# Shaping a minibinder against an outer membrane efflux protein

Let's begin with a tyrosine. It sits on a helix of our target, an outer membrane efflux protein from a Synergistaceae bacterium, and side chains from several helices of an 82-residue minibinder gather around it. Every structure and every change in binding we discuss is computed, not measured.

Here is the target: MLEQDKIALEQKELDVKSEVETAWAEIESTLQHLKASEKALELAKESLRLAEVGFREGVTPQLDLLNAQTSLTSARLDHARSQYNHLLTIVALKVTEGTVIEWTGERR

And here is the starting binder: SEEARQLDRIVRKLGNPRIALDIIRRRAAAAPDDPELRRLAREARRAYRRRDKAGVERVLRQTLRRAVAEGVDIVELVDGVL

Computed backbone of the complex, before any changes:
């Protein structure tokens, strides 16, 4: 193997390793964000439940109920975005692993 | 909106209308009593048969957005097909 060909192959191997490491880092990052958003969503649901009870019992102002509802809406949106981001990292990895040539409508 | 762009990136990255159709069918099969999911599955199949890739992808975006709104684990849904 010519020395230029050997150097080029070694650089390509390093580039591929870097791409794989980046893909795994993105998967882990989006997974941790997804887990955090799930916990935030559960907390927002419980906060709304408590605000609803307190409003029904006359000890929680309506503004606090509206704030809890708004917080739940925000937590749902963040959770949805976190799901999409994590799914995108999974699809990106699996498409790269699963095919060298992209599928058409008539091919597998 | 940001969610629409995120969904579009996912659908484009999949890039395979047969995989998209299979995801739509899997979602509809999990909720057989839902007439809207049956309608979406029929629409996607028709688009697939006429080679309308954009049509299948449009139905997939609707299916995924609806799944998120209904609390379905879309990572499991899609990964189960891949």
């Amino acid at each position: 193997m010519l020395e230029q060909d050997k150097i080029a192959l070694e650089q390509k191997e390093l580039d591929v390793k870097s791409e794989v490491e980046t893909a795994w880092a993105e998967i882990e990052s989006t997974l941790q964000h997804l887990k955090a958003s799930e916990k935030a969503l559960e907390l927002a649901k419980e906060s709304l439940r408590l605000a609803e009870v307190g409003f029904r019992e006359g000890v929680t102002p309506q503004l606090d109920l509206l704030n809890a509802q708004t917080s739940l809406t925000s937590a749902r949106l963040d959770h949805a975005r976190s799901q999409y981001n994590h799914l995108l990292t999974i699809v990106a990895l699996k498409v790269t692993e699963g095919t060298v040539i992209e599928w058409t409508g008539e091919r597998r | 909106s940001e969610e629409a762009r995120q969904l579009d990136r996912i659908v484009r990255k999949l890039g395979n209308p047969r995989i998209a159709l299979d995801i739509i069918r899997r979602r509809a099969a999990a909720a057989p009593d839902d007439p809207e999911l049956r309608r979406l599955a029929r629409e996607a199949r028709r688009a697939y048969r006429r080679r309308d890739k954009a049509g299948v992808e449009r139905v997939l975006r609707q299916t995924l957005r609806r799944a998120v709104a209904e609390g379905v684990d879309i990572v499991e849904l899609v990964d189960g097909v891949l």

That tyrosine is target Y84. Binder helix 1 runs past it, following the target from R81 to A92. Helix 4 meets target A80 and Y84, while helix 5 and the tail extend from target Q83 to K94. Each variant is made from the best design so far, the incumbent, and compared with it.

## Around the tyrosine

We start with G15W and I74N. Their predicted effect on binding, judged against the incumbent, is a reduction. In binder helix 5, I74 lies against target Q83, Y84 and L87. Asparagine keeps L87 and hydrogen-bonds to target H86 and the Q83 backbone, but leaves Y84. The pose shifts, and binder V75 and V78 lose their contacts. Loop position 15 has no lasting contact either way, so the new hydrogen bonds seem a poor trade for hydrophobic packing.

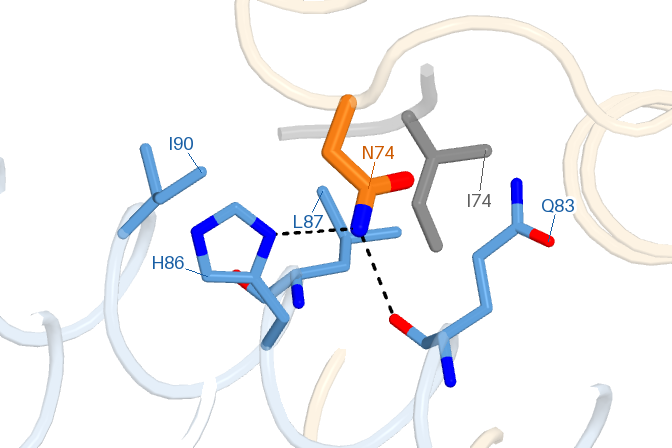
I74N, with the old binder laid onto the new pose, shows the old side chain in gray, the new in orange and target Q83, H86, L87 and I90 in blue. These views use one predicted model apiece and draw its polar contacts as dashes; the discussion ignores those that don't recur across predictions.

Next come E3R and Y48F, which make the binder a worse predicted partner. In helix 1, arginine keeps the glutamate's contact with target Y84 and adds L77, while position 48 in helix 3 stays off the target. An extra contact, then, guarantees nothing. A positive charge near target R81 may be unwelcome, though we cannot separate the mutations.

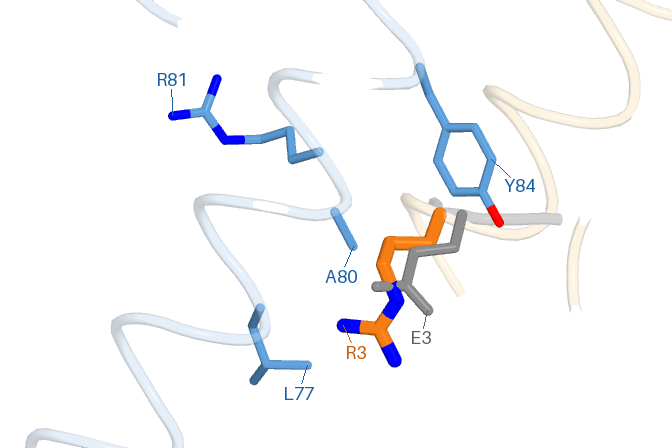
E3R is shown with target L77, A80, R81 and Y84.

## Along helix 1 and its neighbours

Now take R9D with K13R. On this prediction, binding would be about the same, and the incumbent stays. Both sit in helix 1. Aspartate still rests on target L88 despite the reversed charge. Binder K13 lies against target L88, V91 and A92, whereas arginine only grazes these and V95. Either both positions are tolerant, or the effects cancel.

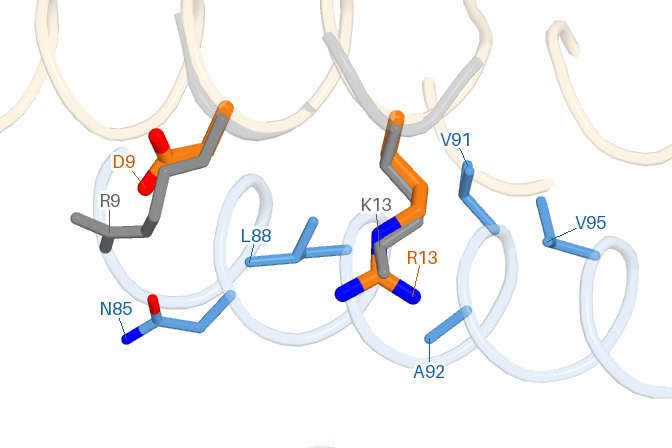
K13R and R9D appear beside target N85, L88, V91, A92 and V95.

For L14E with V75R, the computed effect is a large reduction in binding. In the incumbent, L14 of helix 1 covers target V91, and V75 of helix 5 meets target H86 and L87. The variant cannot be placed reliably, so its contacts are unknown. Burying charges against largely nonpolar surface is a plausible cost.

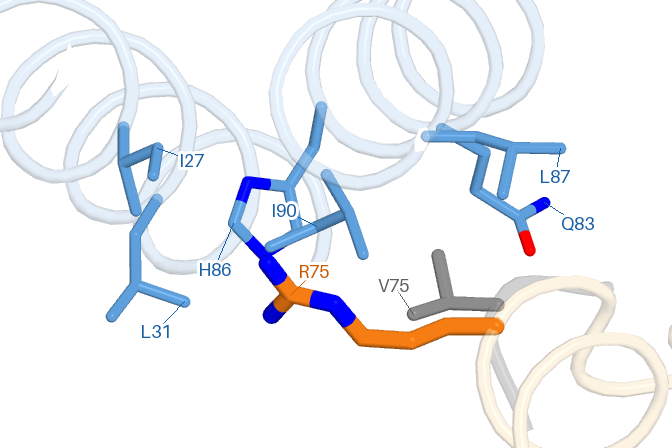
V75R, with the variant laid onto the earlier pose, is shown among target residues including H86, L87 and I90.

With Q6R and L7M, the binder is predicted to bind far worse. In helix 1, Q6 lies against target R81 and Y84 and hydrogen-bonds to N85 and the R81 backbone; binder L7 also leans on the tyrosine. No dependable arrangement emerges afterwards. Arginine is longer than glutamine and lacks its hydrogen-bond acceptor, so it may not fit that polar network.

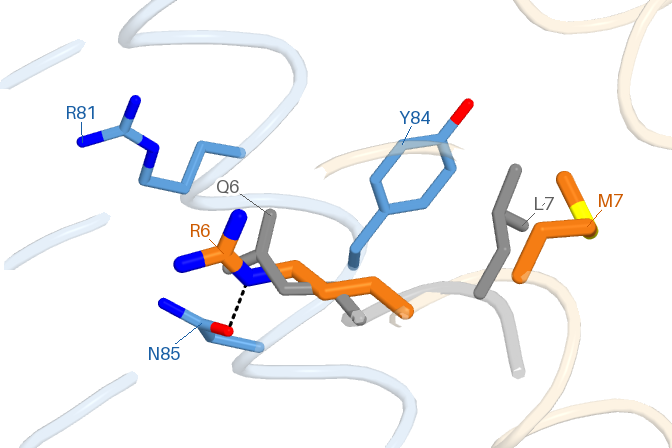
Q6R and L7M are drawn with target R81, Y84 and N85.

Consider I10L, L64I and L82V. On this prediction, they would make binding much weaker. Binder I10 in helix 1 nestles among target Y84, L87 and L88, L64 in helix 4 skims the tyrosine, and the tail's L82 meets target K94. The variant's placement is uncertain. Since every replacement remains hydrophobic, side-chain shape probably matters somewhere in this set.

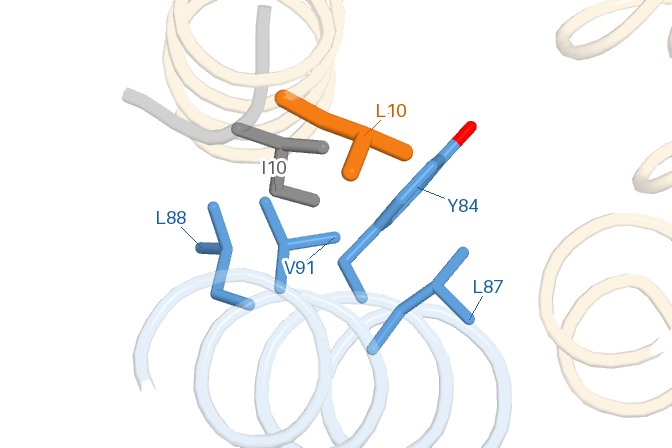
I10L is shown with target Y84, L87, L88 and V91.

The next variant pairs R9Q with K53E. Its predicted effect on binding is an improvement, and it becomes the incumbent. Glutamine rests on target L88 just as arginine does, and position 53 in helix 4 has no stable contact before or after. The contacts don't explain the gain. Both mutations make the binder less positive, which might ease repulsion within it or with the target.

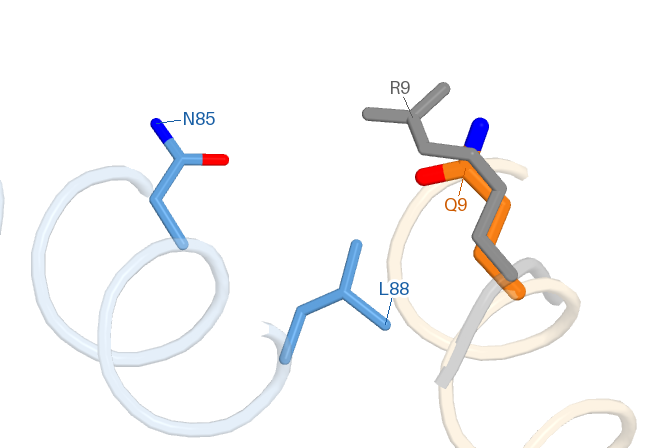
R9Q appears next to target N85 and L88.

## The surface from target A80 to L88

Now L7V, Q9M and R65M together leave predicted binding far worse. Beforehand, binder L7 contacts target Y84, binder Q9 contacts target L88, and R65 in helix 4 just reaches the tyrosine. Afterwards we have no trustworthy complex. Valine is shorter than leucine and less suited to a helix, which could contribute, but no mutation is isolated here.

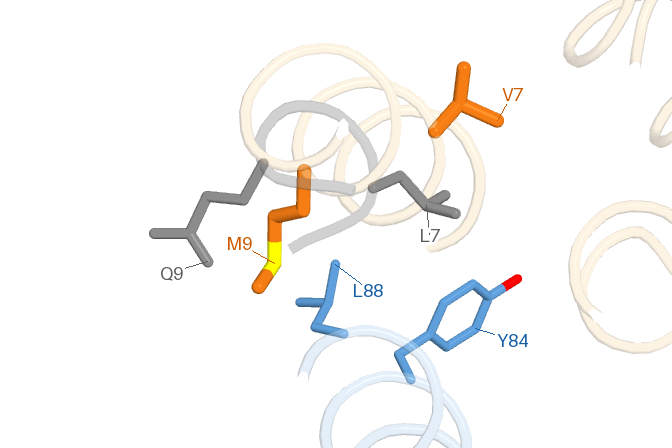
Q9M and L7V are shown beside target Y84 and L88.

Take R26L with I74L. By this calculation, they would weaken binding greatly. R26 in helix 2 has no regular target partner, while binder I74 fits against target Q83, Y84 and L87. The variant finds no convincing position. Leucine merely moves a branch, so that spot may be particular about shape, although R26L could instead disturb the binder's fold.

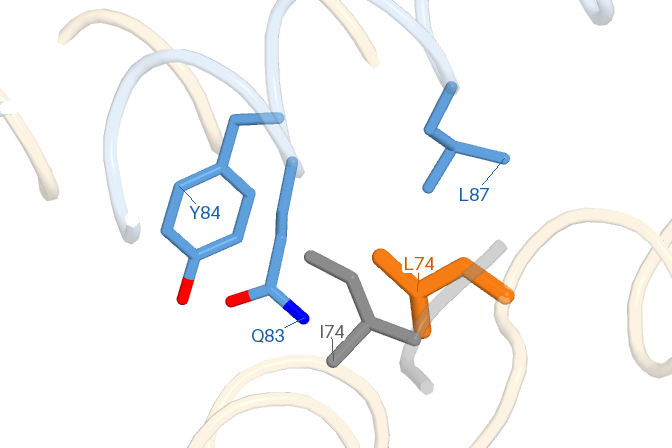
I74L is drawn with target Q83, Y84 and L87.

For I74R with V75K, the expected effect is a steep reduction in binding. These helix 5 neighbours present a hydrophobic face to target Q83, Y84, H86 and L87. With long, charged replacements, the docking is unresolved. Such side chains prefer water, and probably cannot do the same job.

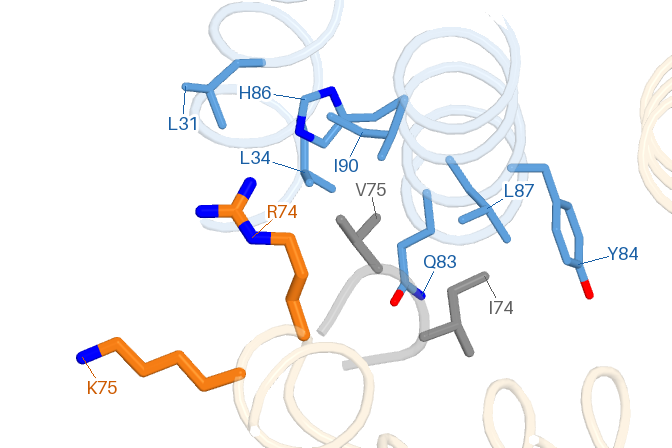
I74R and V75K, with the variant laid onto the earlier pose, appear with target residues including Q83, Y84, H86 and L87.

Combine L7M, I10Y and D73K, and the modelled binder holds the target far less well. In the incumbent, L7 and I10 share target Y84, binder I10 also meets target L87 and L88, and loop residue D73 has no settled partner. We get no reliable new contacts. A tyrosine at position 10 may be too bulky for the space isoleucine fills.

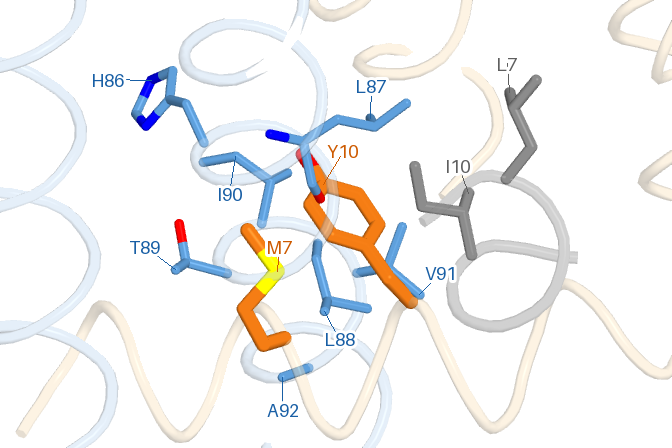
I10Y and L7M, with the variant laid onto the earlier pose, are shown along target H86 through A92.

Next are E2Q, L7Y and V68L. On this prediction, binding would be much weaker. E2 in helix 1 only brushes target R81 in this incumbent, binder L7 meets target Y84, and V68 in helix 4 sits against target A80 and Y84. The variant has no clear binding geometry. Enlarging two of the tyrosine's neighbours may crowd it.

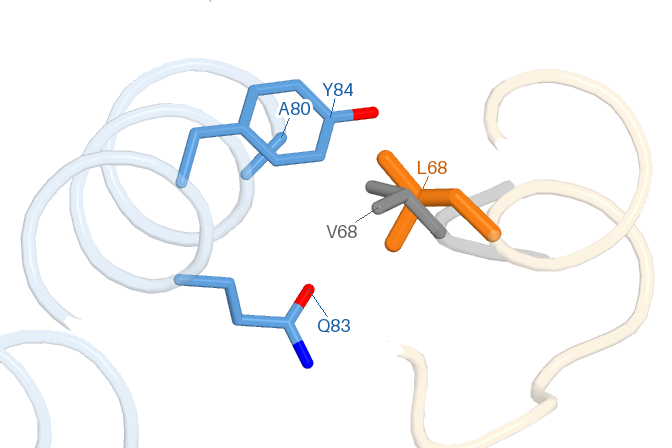
V68L appears with target A80, Q83 and Y84.

The computed effect of E2K, L7I and R65N is a large drop in binding. Binder E2 and R65 have only glancing contacts, with target R81 and Y84 respectively, while binder L7 sits firmly against the tyrosine. Where the variant sits is unclear. Lysine might repel target R81, or isoleucine's branching might fit poorly; we cannot tell.

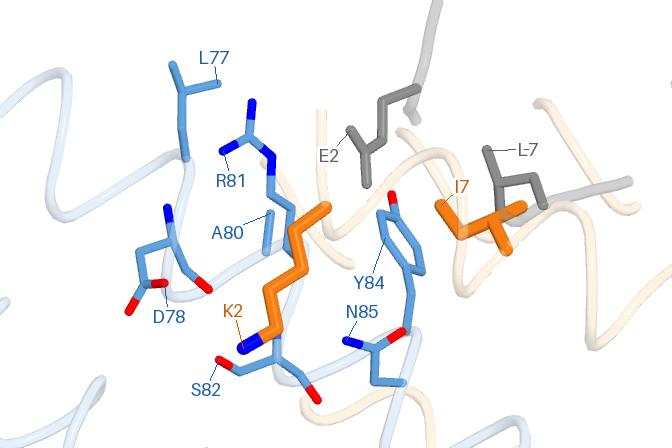
L7I and E2K, with the variant laid onto the earlier pose, are drawn with target residues including R81, Y84 and N85.

## The loops and the tail

Two loop mutations, N16S and D73R, make the binder a better predicted partner, and both are carried forward. Neither old residue holds a contact. Now binder S16 grazes target T104, and binder R73 lies against target E38 and forms a salt bridge with it. Offering that glutamate an opposite charge is the likeliest explanation, though it is not isolated.

Elsewhere, binder E2 gains a salt bridge to target R81, and target Q83 gains contact with binder V68 and a backbone hydrogen bond from binder V72. Binder K13 and V75 let go of target A92 and L87, respectively.

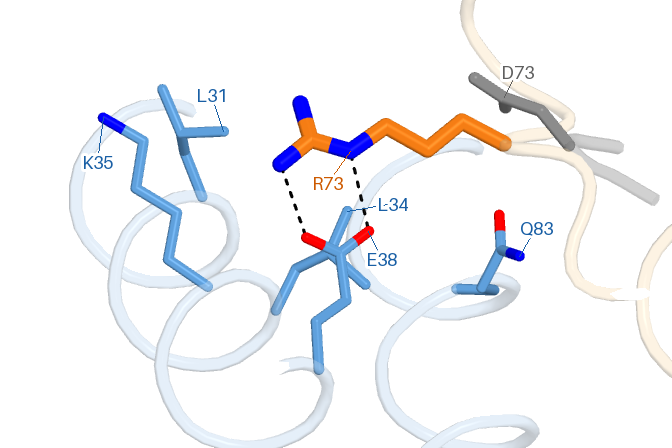
D73R is shown with target L31, L34, K35, E38 and Q83.

Now try L14A, R73E and L82V. As modelled, they would make binding far weaker. In this incumbent, L14 meets target V91 and W103, binder L82 meets target K94 and W103, and binder R73 pairs with target E38. No credible complex results. The variant shortens both leucines and turns an attractive charge into a potentially repulsive one, and any of these could contribute.

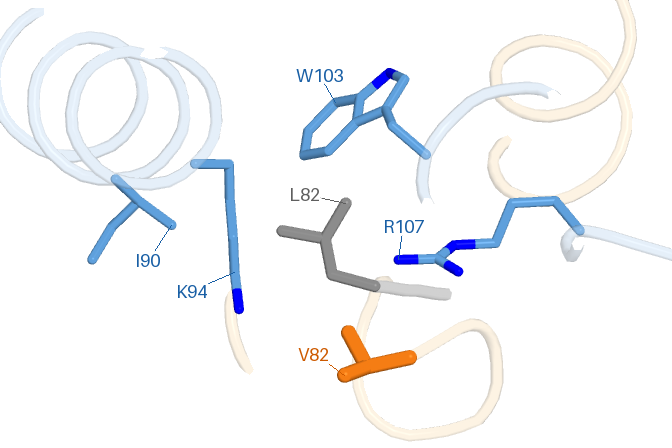
L82V, with the variant laid onto the earlier pose, appears with target I90, K94, W103 and R107.

## The tyrosine and its flanks

For I10V with L82K, the predicted effect is a large reduction in binding. Valine keeps isoleucine's partners, target Y84, L87 and L88, but lysine at the tail gives up target K94 and W103. Binder E3 also loses a hydrogen bond to the tyrosine. Repulsion from target K94 is a reasonable suspect, though the smaller valine may also fill its space less well.

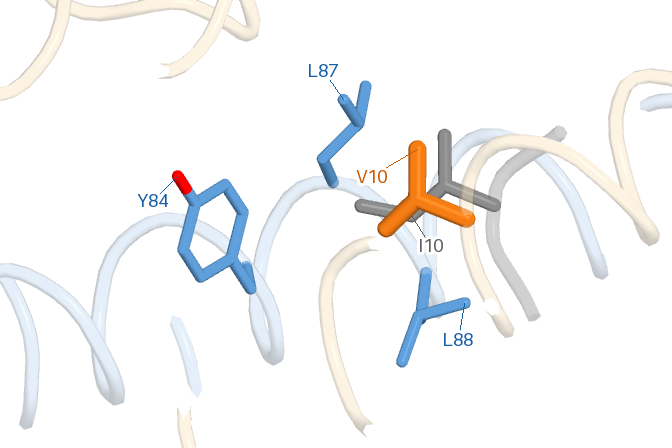
I10V is drawn beside target Y84, L87 and L88.

With K13A, T63M and V68A, the binder is expected to bind far worse. Binder V68 spans target A80, Q83 and Y84, whereas alanine reaches only Y84. Position 13 trades light contacts with target L88, V91 and V95 for a firmer one with V91, and position 63 in helix 4 stays off the target. Lost packing at position 68 is a plausible cause, though the other mutations may share in it.

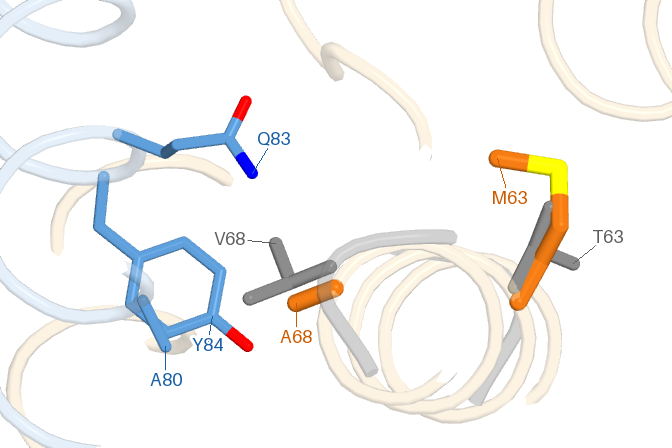
V68A and T63M are shown with target A80, Q83 and Y84.

Take L7M, A20M and V72Y. On this prediction, they would make binding stronger, giving us a new incumbent. Methionine keeps leucine's contact with target Y84, loop residue Y72 keeps valine's backbone hydrogen bond to target Q83, and position 20 in helix 2 has no lasting contact. Binder E3 exchanges its hydrogen bond to target Y84 for packing and a salt bridge with target R81. That may help, but the mutated residues' own contacts don't explain the gain. We do learn that L7M can be accommodated, which turns suspicion toward its earlier companions.

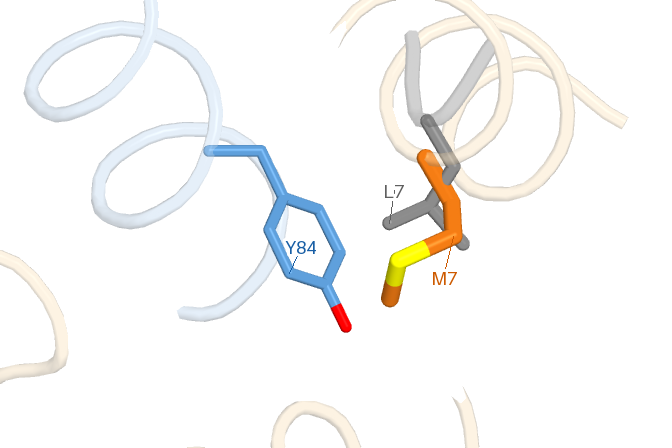
L7M appears beside target Y84.

## The whole interface

This incumbent is our overall best. It carries L7M, R9Q, N16S, A20M, K53E, V72Y and D73R, has a confidently modelled interface, and is predicted to bind far better than the start.

Here is its sequence: SEEARQMDQIVRKLGSPRIMLDIIRRRAAAAPDDPELRRLAREARRAYRRRDEAGVERVLRQTLRRAVAEGYRIVELVDGVL

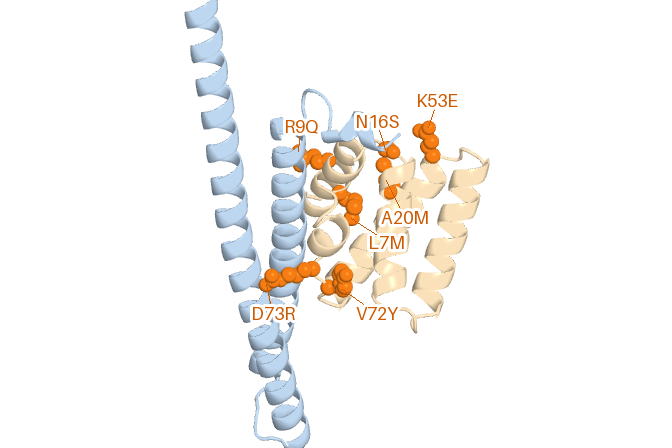
The whole final complex shows the target in pale blue and the binder in pale orange, with side chains that differ from the start as orange spheres.

So what does this target want? Remembering that the mutations always come in groups, we can say the predictions favor closely fitted hydrophobic side chains around target Y84, L87 and L88. On the binder, that means isoleucine at 10 and 74, valine at 68, and methionine or leucine at 7. Binder V75 and V78 extend that surface over target H86 and L87, and leucines at 14 and 82 are worth keeping toward target V91 and K94.

Around this core, they favor matched polar groups: glutamine at binder position 6 for target N85 and the R81 backbone, glutamate at 3 for target R81, arginine at 73 for target E38, and backbone hydrogen bonds from 72 and 74 to target Q83. Binder positions 9 and 13 appear more forgiving, with glutamine and lysine in the best design. The predictions argue against putting charges in the hydrophobic positions, facing target R81 or E38 with a like charge, and assuming that a similar hydrophobic side chain will fit just as well.